A tryptophan on a loop near the N-terminus was the landmark of this site, on a DUF4174 domain-containing protein from Zunongwangia. The binder was a 63-residue helical miniprotein. Every structure and binding effect below came from computation, with nothing measured.

Target: MKFLAITILSIMALGNMNAQDNDSYLWENRLVLMLTNSIENSDFKEQLGEFRNKEEELEDRKIVVYQVTPKKYATGISDTPDWNKGDNFYEKFKKSNTPFEIILIGLDGGTKMRKKEFIPADEIFEKIDSMPLRRAELNALKKS

Starting binder: SSISFEEMLRMLRENPELAKQFERALKNFPEYIRKLRGDPKGLEEFIVMVFKAMLEELEEAKQ

Folding the sequences together gives this model.
Amino acid sequence: MKFLAITILSIMALGNMNAQDNDSYLWENRLVLMLTNSIENSDFKEQLGEFRNKEEELEDRKIVVYQVTPKKYATGISDTPDWNKGDNFYEKFKKSNTPFEIILIGLDGGTKMRKKEFIPADEIFEKIDSMPLRRAELNALKKS
Amino acid sequence: SSISFEEMLRMLRENPELAKQFERALKNFPEYIRKLRGDPKGLEEFIVMVFKAMLEELEEAKQ
Repeated sequence: MKFLAITILSIMALGNMNAQDNDSYLWENRLVLMLTNSIENSDFKEQLGEFRNKEEELEDRKIVVYQVTPKKYATGISDTPDWNKGDNFYEKFKKSNTPFEIILIGLDGGTKMRKKEFIPADEIFEKIDSMPLRRAELNALKKS
Repeated sequence: SSISFEEMLRMLRENPELAKQFERALKNFPEYIRKLRGDPKGLEEFIVMVFKAMLEELEEAKQ
């Protein structure tokens, strides 16, 4: 029984499954959504600048950054991203009528932080580093 | 309290959606799992630890 169970779990853990559009980020990436009514908004610009030169810290924590306006969205931290039209991320995730809102979505798909103003990147990183799976990852690295 | 390896296996057999999520959660640790292949007891303990961490994150989402 134990040997068979370990073999099954090892196969499942090593298996390569194609990502599906639905729930494609669950247990693979955390999301940071920067929701702005305008790309000229000062909190949005400051937040985008805060992530500048933090690419390694973002990648280490498997964070995908979304830039979101009412009509378009993009991934990444570029000042000039490739915009996509037609997705209702803004309407889906914005909970206030303020000009800017930033959200952290955890590996489980749940909202972990929500702020109506600029957040230092280290505050986001510290929140992630306190989460159970991140703590497990950091402990595993210490033992290697 | 703590979840045993057998209890974990029972929960996974009874809940295919939880098993799917656990498989994805385990993919965050490929190098460490590979390192433990020569240590069956250590691998078992690590797998249970990851399962508990996943459940803890899911429970927090209910808040």

The binder's second and third helices surrounded that tryptophan, Trp27, and also met the target helix running through Pro132, Leu133, Ala136 and Ala140. Each round modified the best design so far, the incumbent, and was compared with it.

Round 1 changed tyrosine 32 to glutamine in helix 2, for a predicted gain. The tyrosine had rested against the target's Ala140 and Lys143, whereas glutamine kept only Ala140. The binder also repositioned, reaching the target's Thr7, Ile11 and Leu14. The smaller side chain may have allowed a better overall fit, and this design became the incumbent.

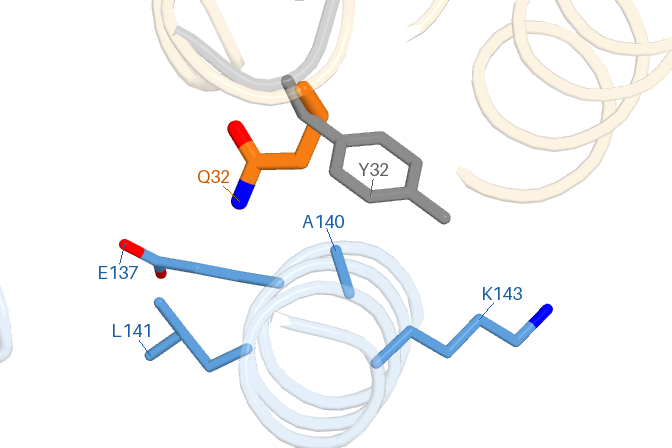
Tyrosine 32 to glutamine near the target's Ala140 and Lys143, with the old side chain gray, the new one orange and target residues blue. Only one of the repeated predictions is pictured each time, with dashes for its possible hydrogen bonds; the text follows the consensus of the predictions, so the two can differ.

Round 2 took glutamate 57 to methionine in helix 3 and was predicted to destabilize the complex severely. Glutamate had lain against the target's Trp27 and Pro132 while hydrogen bonding to the Leu133 backbone. Methionine touched more of the target, including Asp108, but lost that bond. Extra contact apparently could not make up for leaving a backbone group without its partner.

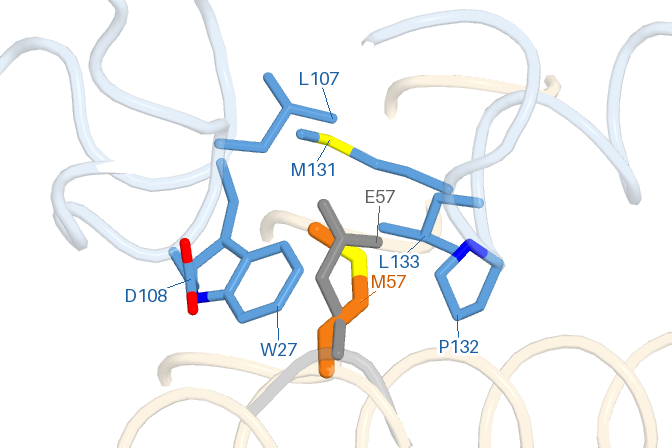
Glutamate 57 to methionine among the target's Trp27, Asp108, Pro132 and Leu133.

In round 3, methionine 54 to isoleucine, also in helix 3, gave a large predicted loss. Both side chains touched the target's Trp27, so the contacts explained little. Isoleucine is shorter and branches near the backbone, and perhaps covered the ring less well.

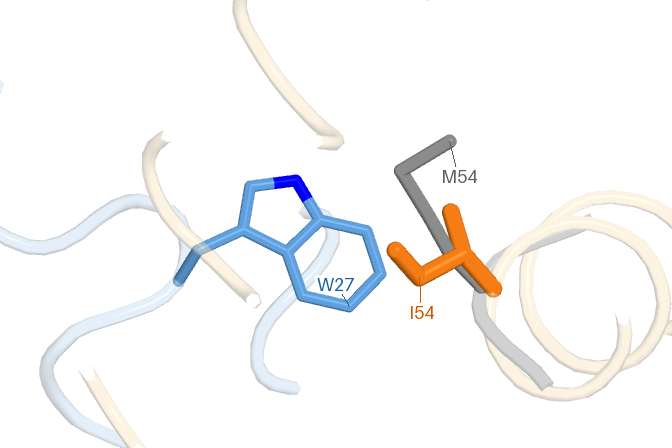
Methionine 54 to isoleucine beside the target's Trp27.

Round 4, arginine 13 to tryptophan in helix 1, left predicted binding about the same. Arginine had only grazed the target's Leu14, and tryptophan found no lasting partner. The binder's contacts with target Thr7, Ile11 and Leu14 vanished too, suggesting that they mattered little. The incumbent stayed.

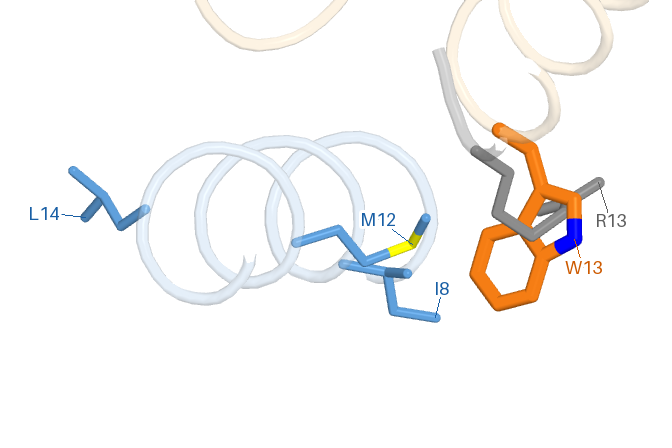
Arginine 13 to tryptophan, with the target's Ile8, Met12 and Leu14.

With phenylalanine 29 to arginine in helix 2, round 5 made the binder much less likely to bind, by the model. The ring had sat against the target's Leu133, Ala136 and Glu137. Arginine formed a salt bridge with Glu137, but gave up Ala136 and came close to the target's like-charged Arg30, and the binder moved. A charge seemed a poor substitute for a nonpolar ring here.

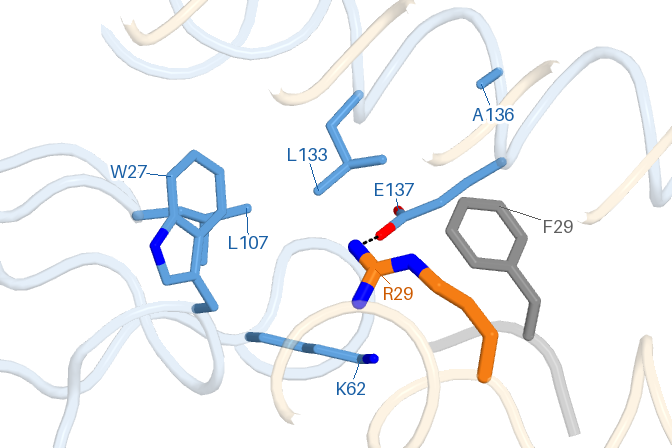
Phenylalanine 29 to arginine near the target's Leu133, Ala136 and Glu137.

Round 6 combined glutamine 21 to methionine with glutamine 32 to valine, both in helix 2, and the result was a predicted loss. Methionine still touched the target's Trp27 but lacked glutamine's hydrogen bond to it. Valine kept the target's Ala140 and added Leu141. The missing bond was a plausible cause, although the two effects could not be separated.

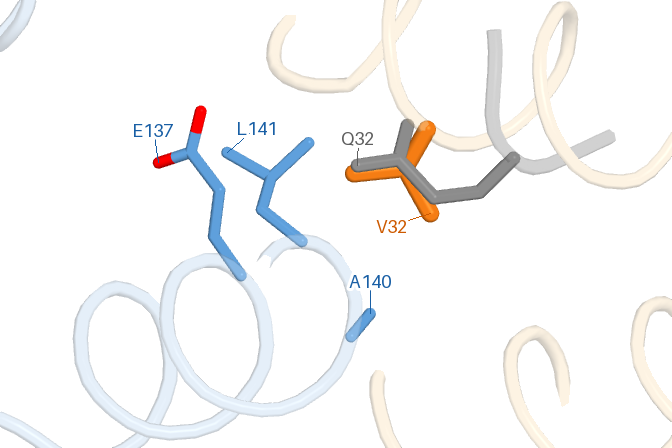
Glutamine 32 to valine with the target's Glu137, Ala140 and Leu141.

Asparagine 28 to glutamate, the helix 2 substitution of round 7, was predicted to destabilize the complex greatly. Asparagine had hydrogen bonded to the target's Lys62 and Trp27 backbone. Glutamate made a salt bridge with Lys62, but lost the backbone bond and crowded the target's own Glu28, whose salt bridge with binder Arg24 broke. Repulsion between the acids probably outweighed the new pairing.

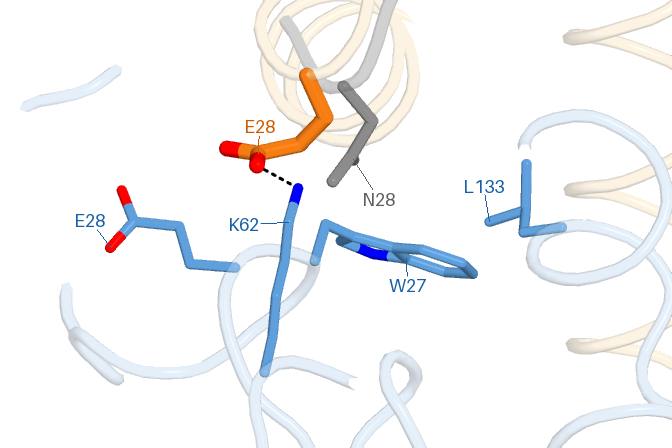
Asparagine 28 to glutamate near the target's Trp27, Glu28 and Lys62.

Round 8 changed alanine 61 to serine at the end of helix 3, and the binder became more likely to bind, by the model. Alanine had scarcely reached the target's Asp108 and Lys112, while serine hydrogen bonded to both. A hydroxyl can both donate and accept, which likely suited this charged edge. Serine was carried forward.

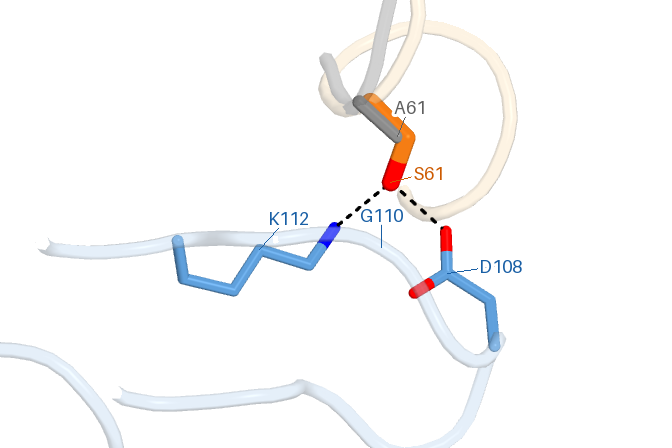
Alanine 61 to serine beside the target's Asp108 and Lys112.

Round 9, methionine 54 to phenylalanine, was predicted to stabilize the complex. The partner was still the target's Trp27, and nearby binder Glu57 regained side-chain contact with the target's Leu133. Given the isoleucine result, the position seemed to need reach and shape as well as hydrophobicity, with an aromatic ring well matched to the indole. This became the incumbent.

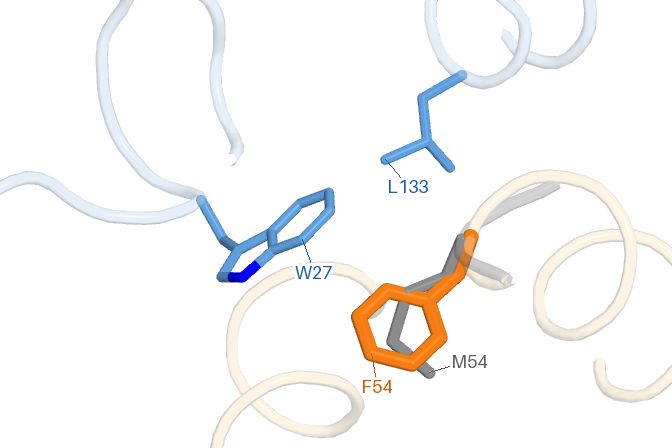
Methionine 54 to phenylalanine with the target's Trp27 and Leu133.

A large predicted loss followed phenylalanine 29 to tyrosine in round 10. Tyrosine kept the ring's contacts with the target's Leu133, Ala136 and Glu137, and even hydrogen bonded to the Leu133 backbone, though binder Met49 came away from the target's Ala136. The contacts hardly accounted for so big a drop. As with arginine, the spot may have lacked room for a longer side chain with a polar tip.

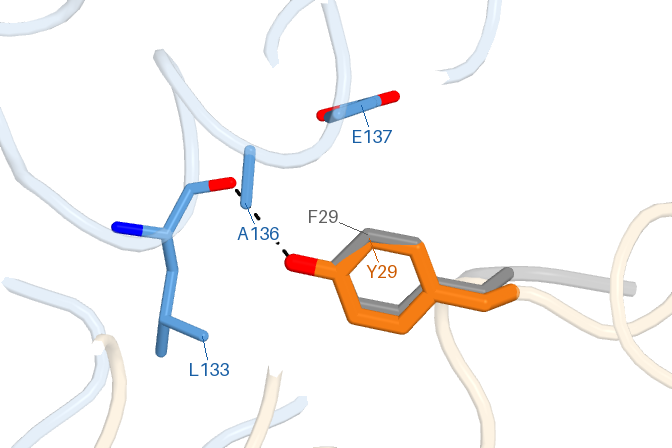
Phenylalanine 29 to tyrosine against the target's Leu133, Ala136 and Glu137.

Round 11 tried glutamine 21 to valine, leaving the binder far less likely to bind, by the model. Valine touched the target's Trp27 but could not hydrogen bond to it. The binder settled differently, and its Arg24 lost its bonds to the target's Glu28 and Ser24 backbone. Together with round 6, this suggested that the glutamine amide helped position the binder on the loop.

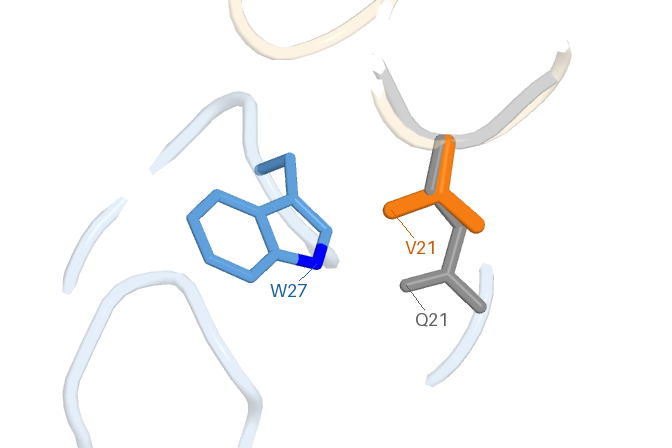
Glutamine 21 to valine beside the target's Trp27, with the old binder overlaid on the new pose.

In round 12, proline 30 to glutamate and arginine 37 to alanine, both in helix 2, together gave a predicted gain. Neither original residue had held a contact with the target, and of the replacements only glutamate brushed it, at Met12. Binder Lys27 gained a salt bridge with the target's Glu28, while binder Asn28 lost its bonds to the target's Lys62 and Trp27 backbone. Removing a proline may have relaxed the helix, but neither substitution was tested alone. Both were kept.

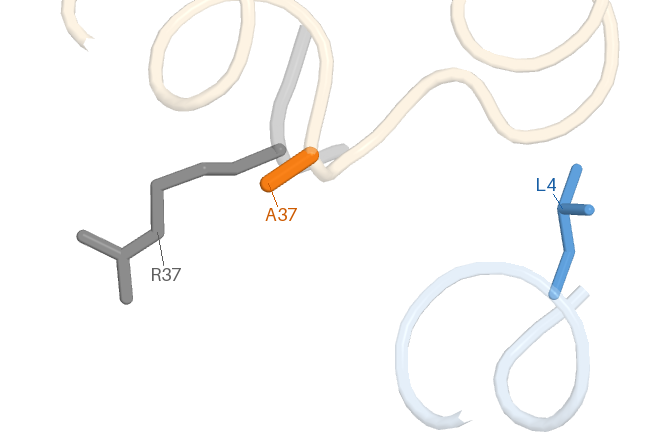
Arginine 37 to alanine, with the target's Leu4.

Round 13 changed arginine 24 to methionine in helix 2 and was predicted to destabilize the complex. Arginine had hydrogen bonded to the target's backbone at Asp23, Ser24 and Leu26, and formed a salt bridge with its Glu28. Methionine traded all of that for contact with Trp27. The loop's exposed backbone and acid apparently called for a positively charged hydrogen bond donor.

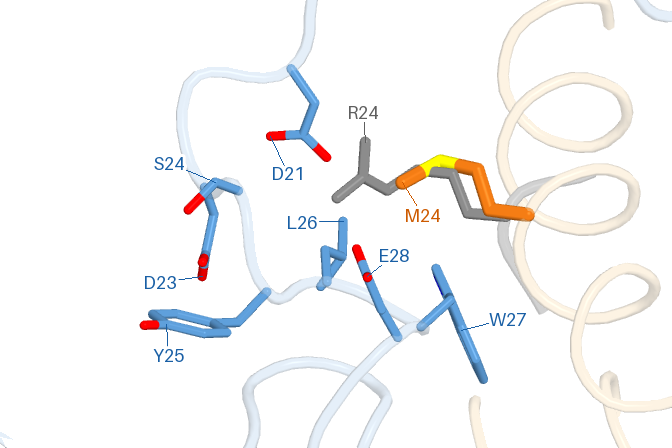
Arginine 24 to methionine along the target loop from Asp21 to Glu28.

For round 14, alanine 25 to methionine in helix 2, the outcome was a predicted loss. Alanine had fitted against the target's Trp27, and methionine reached Leu133 as well. However, binder Glu57 lost touch with Trp27, and binder Arg24 and Lys27 lay less closely against the target's Glu28. The added bulk probably displaced its neighbors.

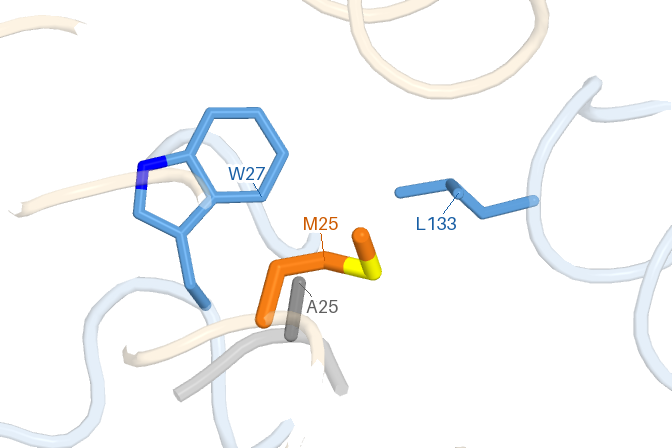
Alanine 25 to methionine near the target's Trp27 and Leu133.

Round 15, lysine 35 to methionine in helix 2, produced no appreciable predicted change. Either side chain only skimmed the target's terminal Ser144, as befits a peripheral position. Binder Glu56 lost its salt bridge with the target's Arg135 at no evident cost, and the incumbent was retained.

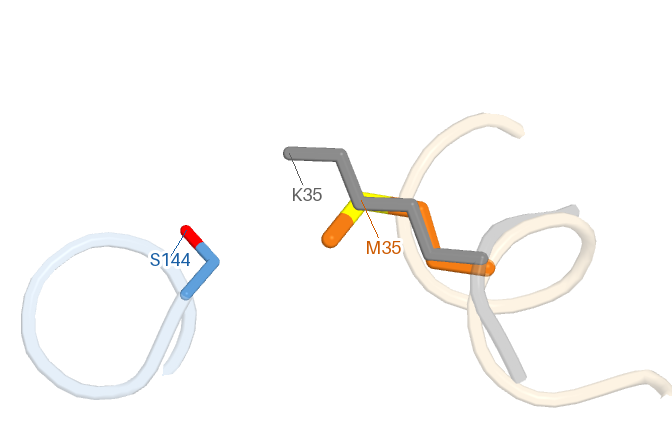
Lysine 35 to methionine near the target's Ser144.

Round 16 paired arginine 24 to tryptophan with alanine 53 to serine, in helices 2 and 3, and brought a large predicted loss. Tryptophan leaned on the target's Leu26 and Trp27 without arginine's backbone bonds or salt bridge, and the binder changed position. Serine kept alanine's contacts with the target's Pro132 and Leu133, but put a hydroxyl against nonpolar surface. Round 13 made the loss of arginine a likely contributor, though serine may have added to the cost.

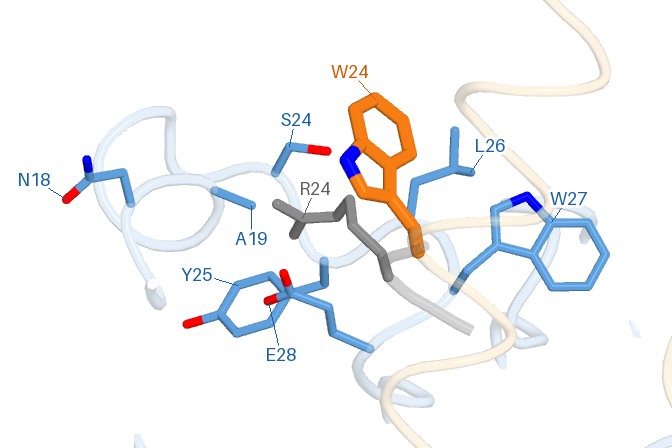
Arginine 24 to tryptophan beside the target's Ser24, Leu26, Trp27 and Glu28.

The best design overall was the one from round 12, carrying Glu30, Gln32, Ala37, Phe54 and Ser61. By the model, it was far more likely to bind than the starting binder, and its interface was predicted with confidence.

Best binder: SSISFEEMLRMLRENPELAKQFERALKNFEEQIRKLAGDPKGLEEFIVMVFKAFLEELEESKQ

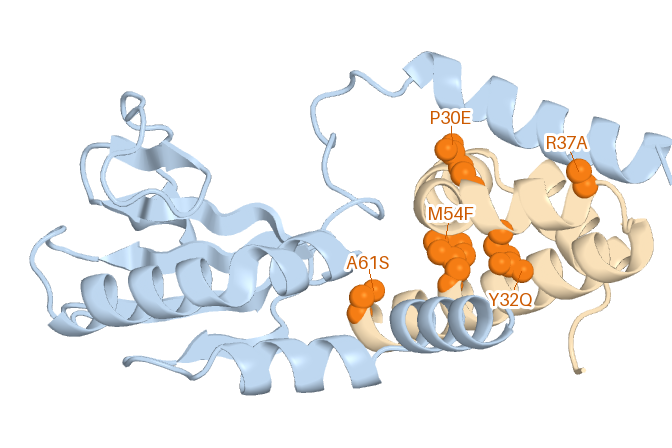
The whole final complex, with the target pale blue, the binder pale orange and side chains that differ from the start as orange spheres.

The predictions favored a close enclosure of the target's Trp27, with an aromatic ring at binder position 54, a small residue at 25 and a hydrogen-bonding glutamine at 21. They also favored polar partners for the target's backbone, from binder Arg24 along the loop and binder Glu57 at Leu133. Against the target's Leu133 and Ala136, phenylalanine was preferred at position 29. At the edges, glutamine did better than tyrosine at 32 and serine better than alanine at 61, although that serine's hydrogen bonds did not persist in the best design.

The changes to avoid, by the model, were hydrophobic replacements at 21, 24 or 57, a short branched residue at 54, bulk at 25, a polar tip at 29 and an acid facing the target's Glu28. The substitutions tried at 13 and 35 made little predicted difference, and a new salt bridge or hydrogen bond did not by itself ensure a predicted gain.